# Shaping a Nanobody Against a Rhodococcus Rhodanese-Like Protein

The surface our nanobody covers is made of an N-terminal tail, one face of the helix that follows it, and neighbouring loops. It belongs to a rhodanese-like domain-containing protein from Rhodococcus.

Target sequence: MVELNSGSSVAPEVAHQVVSDGGMLIDVRRVATREEAGVINGAISVLKPDVTIRFGSGGDLEHAARDRPIVVFCTSEGGSGPVVEQLAAMGFTPVVHVSGGYPAWRGAGLDPLPESATGSWS

Starting nanobody: QVQLVESGGGLVQAGGSLRLSCAASGSLSSFSRMGWYRQAPGKERELVAAIYIIAGITYYADSVKGRFTISRDNAKNTVYLQMNSLKPEDTAVYYCAARDRRSGELYWGQGTQVTVSS

This is the structural model for those sequences.
Amino acid sequence: MVELNSGSSVAPEVAHQVVSDGGMLIDVRRVATREEAGVINGAISVLKPDVTIRFGSGGDLEHAARDRPIVVFCTSEGGSGPVVEQLAAMGFTPVVHVSGGYPAWRGAGLDPLPESATGSWS
Amino acid sequence: QVQLVESGGGLVQAGGSLRLSCAASGSLSSFSRMGWYRQAPGKERELVAAIYIIAGITYYADSVKGRFTISRDNAKNTVYLQMNSLKPEDTAVYYCAARDRRSGELYWGQGTQVTVSS
Repeated sequence: MVELNSGSSVAPEVAHQVVSDGGMLIDVRRVATREEAGVINGAISVLKPDVTIRFGSGGDLEHAARDRPIVVFCTSEGGSGPVVEQLAAMGFTPVVHVSGGYPAWRGAGLDPLPESATGSWS
Repeated sequence: QVQLVESGGGLVQAGGSLRLSCAASGSLSSFSRMGWYRQAPGKERELVAAIYIIAGITYYADSVKGRFTISRDNAKNTVYLQMNSLKPEDTAVYYCAARDRRSGELYWGQGTQVTVSS
């Protein structure tokens, strides 16, 4: 049995299951990186400097439920770790990131994320 | 129409244990995630524990880690919350919630009272 611990990294398969069950997937890679390496359909792109703006007052993600799981990824855990800490400080829980980042997600051969993964938590 | 019926609440002394049950009207496999929320008087409802039904992945709020355990019995269409080492701060109405896998709709039970006396 896998337990989600806020602030930790999780295997791509675990991250996929969390997002498929209604969690939010956040891509914090730079634009050039996404253009070169590809994207994950269903992920919301949020540049690292914009996290506070997007999730803060007046931002388009302001109303994301604070108990909705968030999965963050970058090219590596070093890139996503600071964002995980920032979202946790803003009151989100659980917040995790992808072990091995985008390359590990891509290499895991995962099914596409379902449309229901974008449903709101009410 | 999904129905969730909580049971197992009651009055218990600090340090005691209770087990909550949430019986679903249909197969648990129709849900992506089930969880327990609680609401104390004058406070907002908070997520306490959740289980992702297919993979068995669990989540616990920091305030209950190590004391509460979420589990399920697929044959009985029931999810449980085992609450050990109870504290007065755990006093609340506990609600079961389930998210339908296909529609994404969130269903709530009616709640069961847990009161922990010192």

All structures and binding effects here are computed estimates that await experimental confirmation. Numbering runs sequentially along each chain, without an antibody scheme.

At the start, the binder's CDR2 loop lies against the target's tail (M1 to L4), helix (V14 to D21) and loop residues T93 and P94. The framework meets target D67, CDR1 touches target D21, and CDR3 reaches target W121. Each mutant is built on and compared with the best design so far, the incumbent.

## 1. T58V

Does T58V, in CDR2, damage the interface?

Prediction: No, binding likely holds, and the incumbent stays.

Binder T58 forms backbone hydrogen bonds with target V2 and L4. Valine keeps them while trading packing on target M1 for E3. The main chain probably does the important work here.

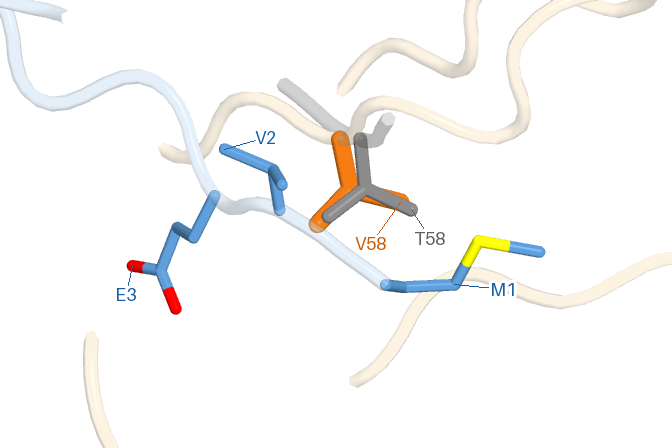
T58V with target M1, V2 and E3; close-ups show the old side chain in gray, the new in orange and target residues in blue. Throughout, dashed lines are the polar contacts of just the one model drawn; the description keeps to bonds found in a majority of the models.

## 2. G56A

Is there any binding benefit from G56A in CDR2?

Prediction: No benefit and no harm are expected, so glycine stays.

Binder G56 only grazes target M1 and V2. With alanine, a backbone hydrogen bond to V2 appears, apparently without a net gain.

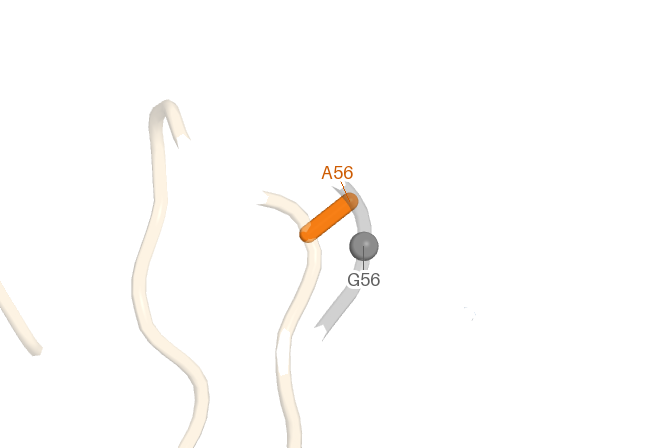
G56A, with no target residue close enough to draw.

## 3. R101Y

As we decide what to keep, should the CDR3 mutant R101Y bind worse than the incumbent?

Prediction: Yes, it should bind worse.

Binder R101 has no stable target contact in this design, yet the tyrosine mutant cannot be placed reliably on the target. The contacts do not explain the loss.

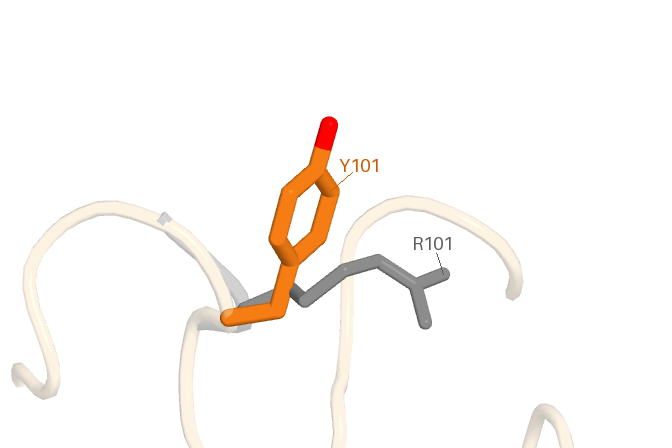
R101Y laid onto the earlier design's pose, with no target residue near enough to draw.

## 4. R99Q

Should R99Q, also in CDR3, go forward into affinity maturation?

Prediction: No; it is expected to undermine binding.

Binder R99 rests against target W121, and with glutamine no convincing binding arrangement emerges. Arginine's flat, positive end suits an aromatic ring, and a shorter, neutral amide may be a poor replacement.

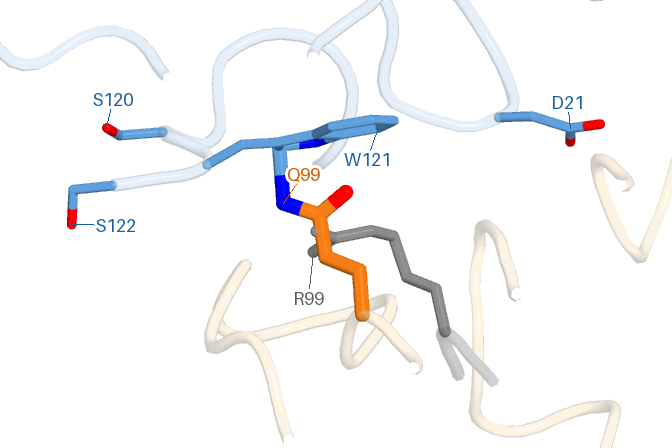
R99Q with target D21, S120, W121 and S122.

## 5. L106R

Would L106R, in CDR3, harm the interface?

Prediction: No, it likely benefits binding, and this mutant becomes the incumbent.

Binder L106 makes no lasting contact with the target, whereas arginine forms a salt bridge with target D67. Its length and positive charge appear to put an idle position to use.

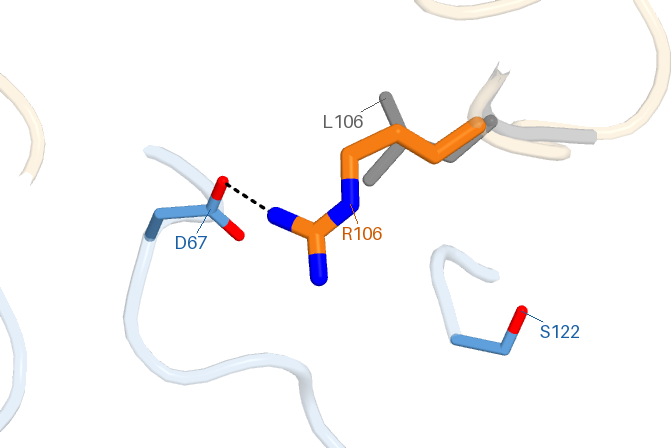
L106R with target D67 and S122, the old binder laid onto the new pose.

## 6. A55S

Does binding gain anything from A55S in CDR2?

Prediction: Neither gain nor loss is expected, so alanine stays.

Serine preserves alanine's packing against target Q17 and adds a hydrogen bond to target D21. Elsewhere, binder I57 gains contact with target L4, while binder R33 loses its packing on target D67. These changes may cancel.

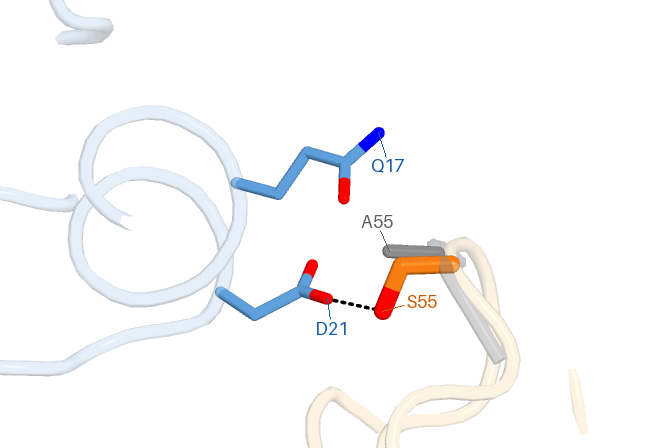
A55S with target Q17 and D21.

## 7. A55I

Should we expect A55I, at the same position, to bind worse than the incumbent?

Prediction: Yes, modelled binding is weaker.

Isoleucine still touches target Q17, and new contacts appear elsewhere, but binder R33 and R99 both lose salt bridges to target D67. The bulky, branched side chain may shift how the nanobody sits.

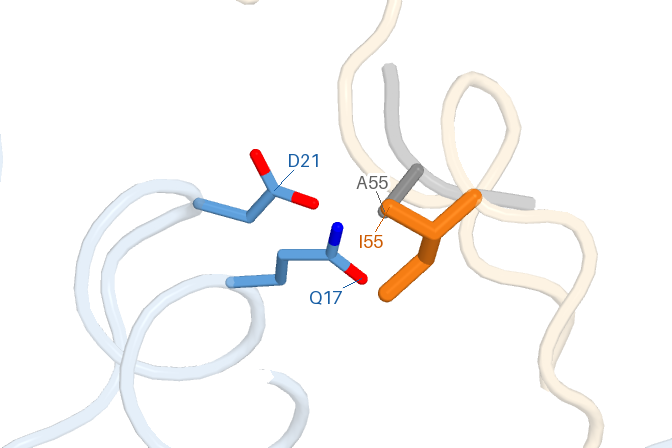
A55I with target Q17 and D21.

## 8. Y59S

Does Y59S, in CDR2, deserve a place in affinity maturation?

Prediction: No; it appears to weaken binding.

Binder Y59 hydrogen-bonds to target T93 and lays its ring against P94. Serine merely brushes target L4 and P94. It retains a hydroxyl, but presumably lacks the necessary reach and packing surface.

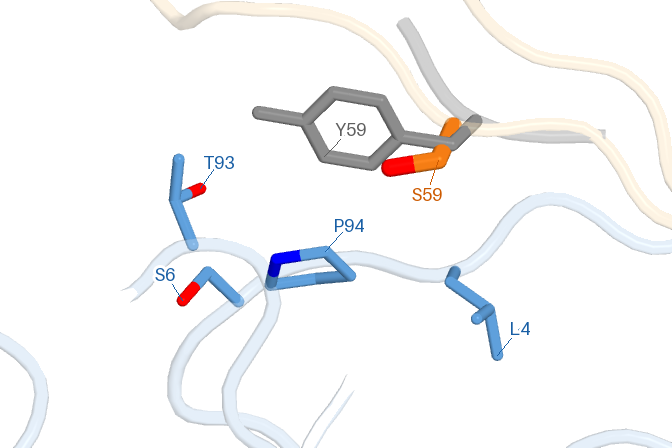
Y59S with target L4, S6, T93 and P94.

## 9. R106G

Is the interface damaged by R106G in CDR3?

Prediction: Yes, binding likely suffers, so we keep arginine.

Glycine removes the salt bridge from binder position 106 to target D67, and binder R33 loses its hold on that aspartate too. With both leucine and glycine trailing arginine, the charge pairing looks valuable.

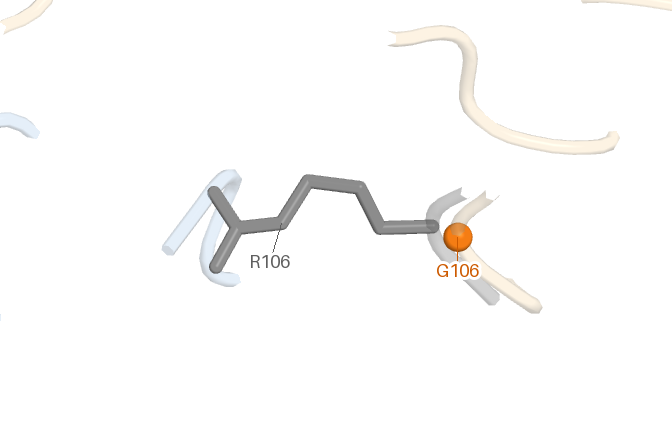
R106G, the old binder laid onto the new pose, with no target residue close enough to draw.

## 10. R33Y

Any benefit from R33Y in CDR1?

Prediction: Yes, a computed benefit. The new incumbent carries R33Y and L106R.

Binder R33 touches target W121 and engages target D67 through packing, a salt bridge and a hydrogen bond to its backbone. Tyrosine exchanges all this for packing on target P69, while binder I57 gains target L4. How could surrendering a salt bridge help? Binder R99 and R106 already pair with D67, so a ring against proline may be worth more than another crowded positive charge.

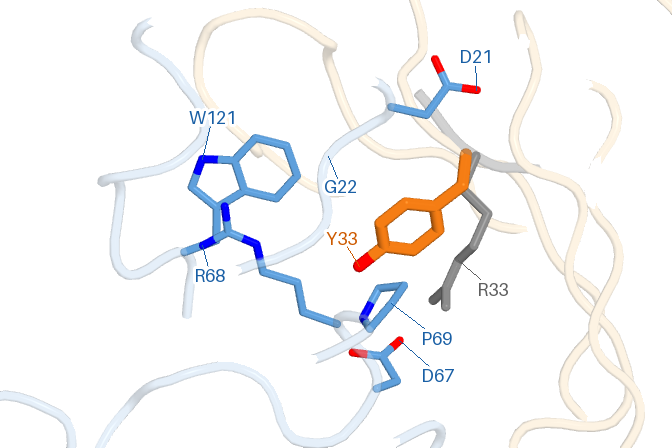
R33Y with target D21, G22, D67, R68, P69 and W121.

## 11. G56D

In choosing what to keep, should we expect weaker binding from the CDR2 mutant G56D?

Prediction: Yes, it should bind far worse than the incumbent.

Where glycine skims the target's tail, aspartate presses against target M1, and the backbone of binder I53 gains a hydrogen bond to target D21. These contacts do not explain the drop. The loop may now need glycine's flexibility or small size.

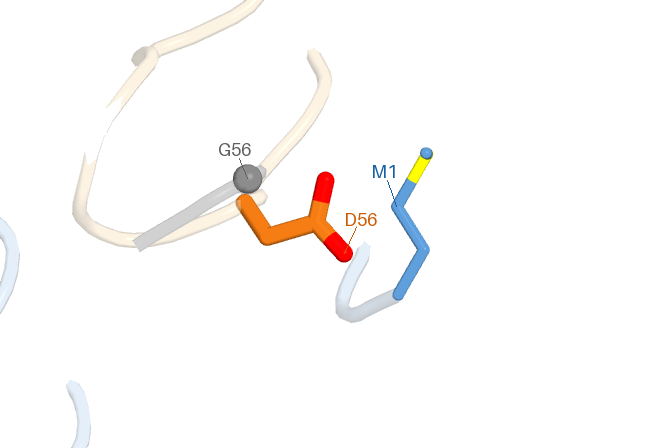
G56D with target M1.

## 12. I57W

Should we carry I57W, in CDR2, into affinity maturation?

Prediction: No; it is expected to undermine binding severely.

Binder I57 sits among target V2, L4 and Q17, between tail and helix. Tryptophan contacts V14 in place of L4, and binder Y52 loses its packing on target D21. The large ring probably fits poorly, and new hydrogen bonds from binder S32 and Y33 do not compensate.

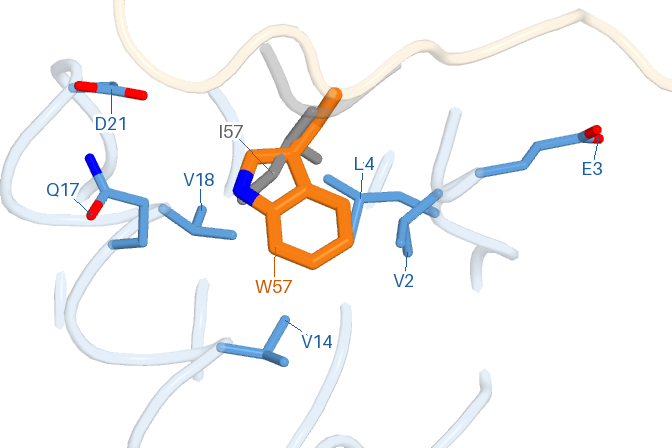
I57W with target V2, E3, L4, V14, Q17, V18 and D21.

## 13. Y52I

Does Y52I, in CDR2, hurt the interface?

Prediction: Yes, binding likely weakens.

Binder Y52 spans target L4, D21 and P69. Isoleucine keeps D21 and picks up V18, but loses L4 and P69. Although binder Y33 and Y59 gain contacts, the broad ring seems better suited to bridging tail, helix and loop.

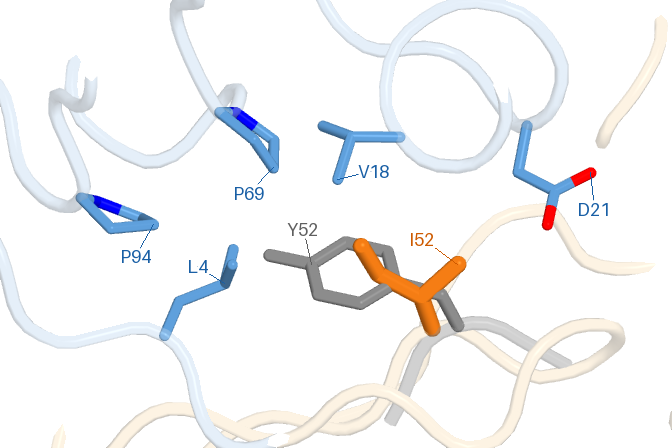
Y52I with target L4, V18, D21, P69 and P94.

## 14. G56A

Is there any benefit from G56A on the present incumbent?

Prediction: None. It is now a large computed liability.

Like glycine, alanine scarcely meets target M1 and V2, and the backbone bond it made earlier is absent. Added contacts from binder S32 and I51 do not explain the loss. This substitution is tolerated in the starting design, so L106R and R33Y together may leave CDR2 less room to adjust.

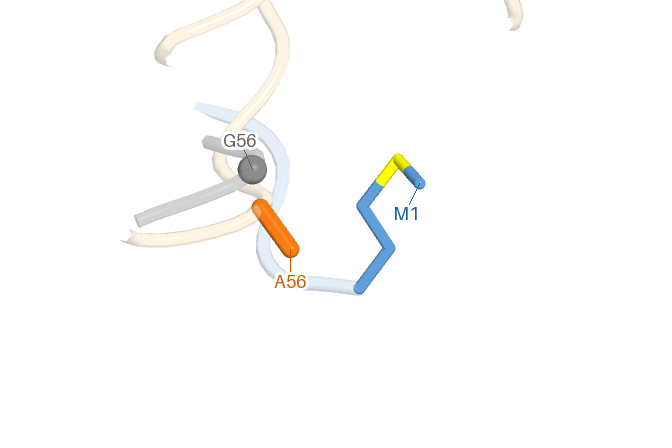
G56A with target M1.

## 15. R99K

Before we keep or discard it, should the CDR3 mutant R99K bind worse than the incumbent?

Prediction: Yes, it should bind far worse.

Binder R99 now forms a salt bridge with target D67, lies against W121 and hydrogen-bonds to the backbone of S122. Lysine retains the charge, yet the mutant's placement becomes uncertain. Since glutamine also falls short, the site probably needs arginine's combination of charge, flat shape and hydrogen-bond donors.

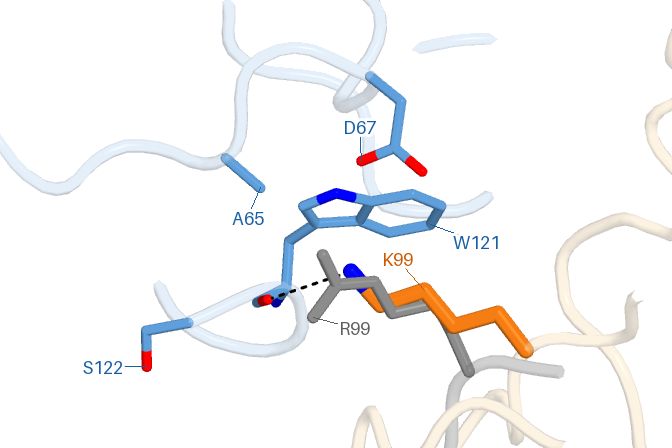
R99K with target A65, D67, W121 and S122.

## 16. A55S

Should A55S, made on the present incumbent, go into affinity maturation?

Prediction: Yes; it is expected to boost binding greatly, and this mutant becomes the incumbent.

Binder A55 already touches target Q17 and uses its backbone to hydrogen-bond to target D21. Serine keeps both and adds a side-chain bond to D21, while binder Y33 gains packing on target G22 and W121. Only R33Y separates this mutant from the earlier, neutral A55S mutant, so the benefit appears to depend on that tyrosine.

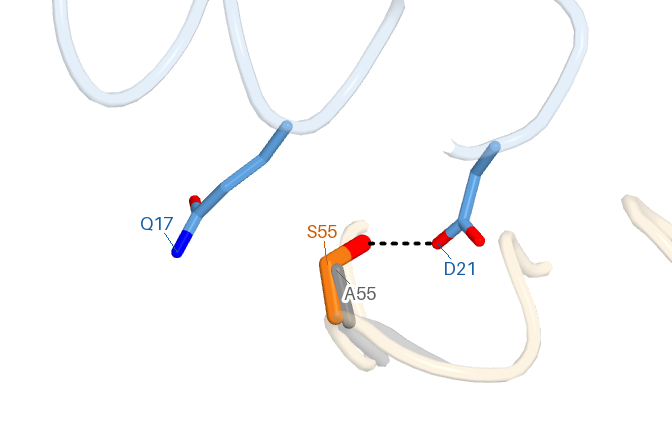
A55S with target Q17 and D21.

## 17. R101H

Would R101H, in CDR3, damage the interface?

Prediction: Yes, binding likely suffers, and arginine stays.

In this incumbent, binder R101 forms a salt bridge with target D21 and a hydrogen bond to the backbone of S20. Histidine makes only glancing contact with target S116 and W121. Binder S32 and Y33 also lose packing on target D21 and G22, respectively. A shorter, mostly neutral ring probably cannot replace arginine here, which is consistent with the tyrosine result.

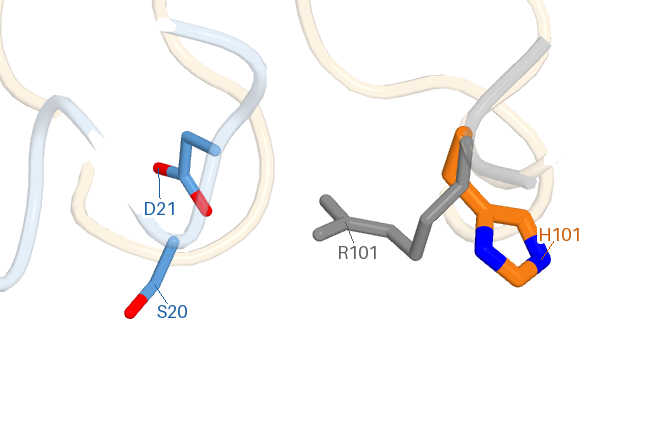
R101H with target S20 and D21.

## What does this target want from a binder?

The best design is mutant 16, which carries R33Y, A55S and L106R. It is predicted to bind far better than the starting nanobody, with a confidently modelled interface.

Final nanobody: QVQLVESGGGLVQAGGSLRLSCAASGSLSSFSYMGWYRQAPGKERELVAAIYIISGITYYADSVKGRFTISRDNAKNTVYLQMNSLKPEDTAVYYCAARDRRSGERYWGQGTQVTVSS

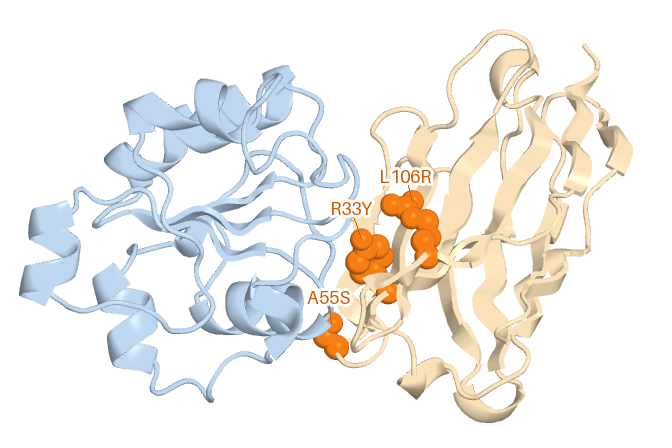
The whole final complex, with the target in pale blue, the binder in pale orange and side chains that differ from the start as orange spheres.

The predictions favor arginines in CDR3 facing the target's aspartates: binder R99 and R106 at target D67, and binder R101 at target D21. At binder position 33, however, they prefer a tyrosine that packs on target G22, P69 and W121. Alongside that tyrosine, they favor a small hydrogen-bond donor, serine, at binder position 55.

Elsewhere in CDR2, they favor tyrosines at 52 and 59 for broad packing, a moderately sized hydrophobic residue at 57, and glycine at 56. Binder position 58 holds the target's tail through its backbone and accepts valine in the starting design.

The predictions argue against replacing those arginines, even with lysine at 99, against large side chains at 55 or 57, and against removing the rings at 52 and 59. They also caution against assuming that a neutral substitution stays neutral: as the rest of the binder changes, G56A becomes a large predicted loss and A55S a large predicted gain.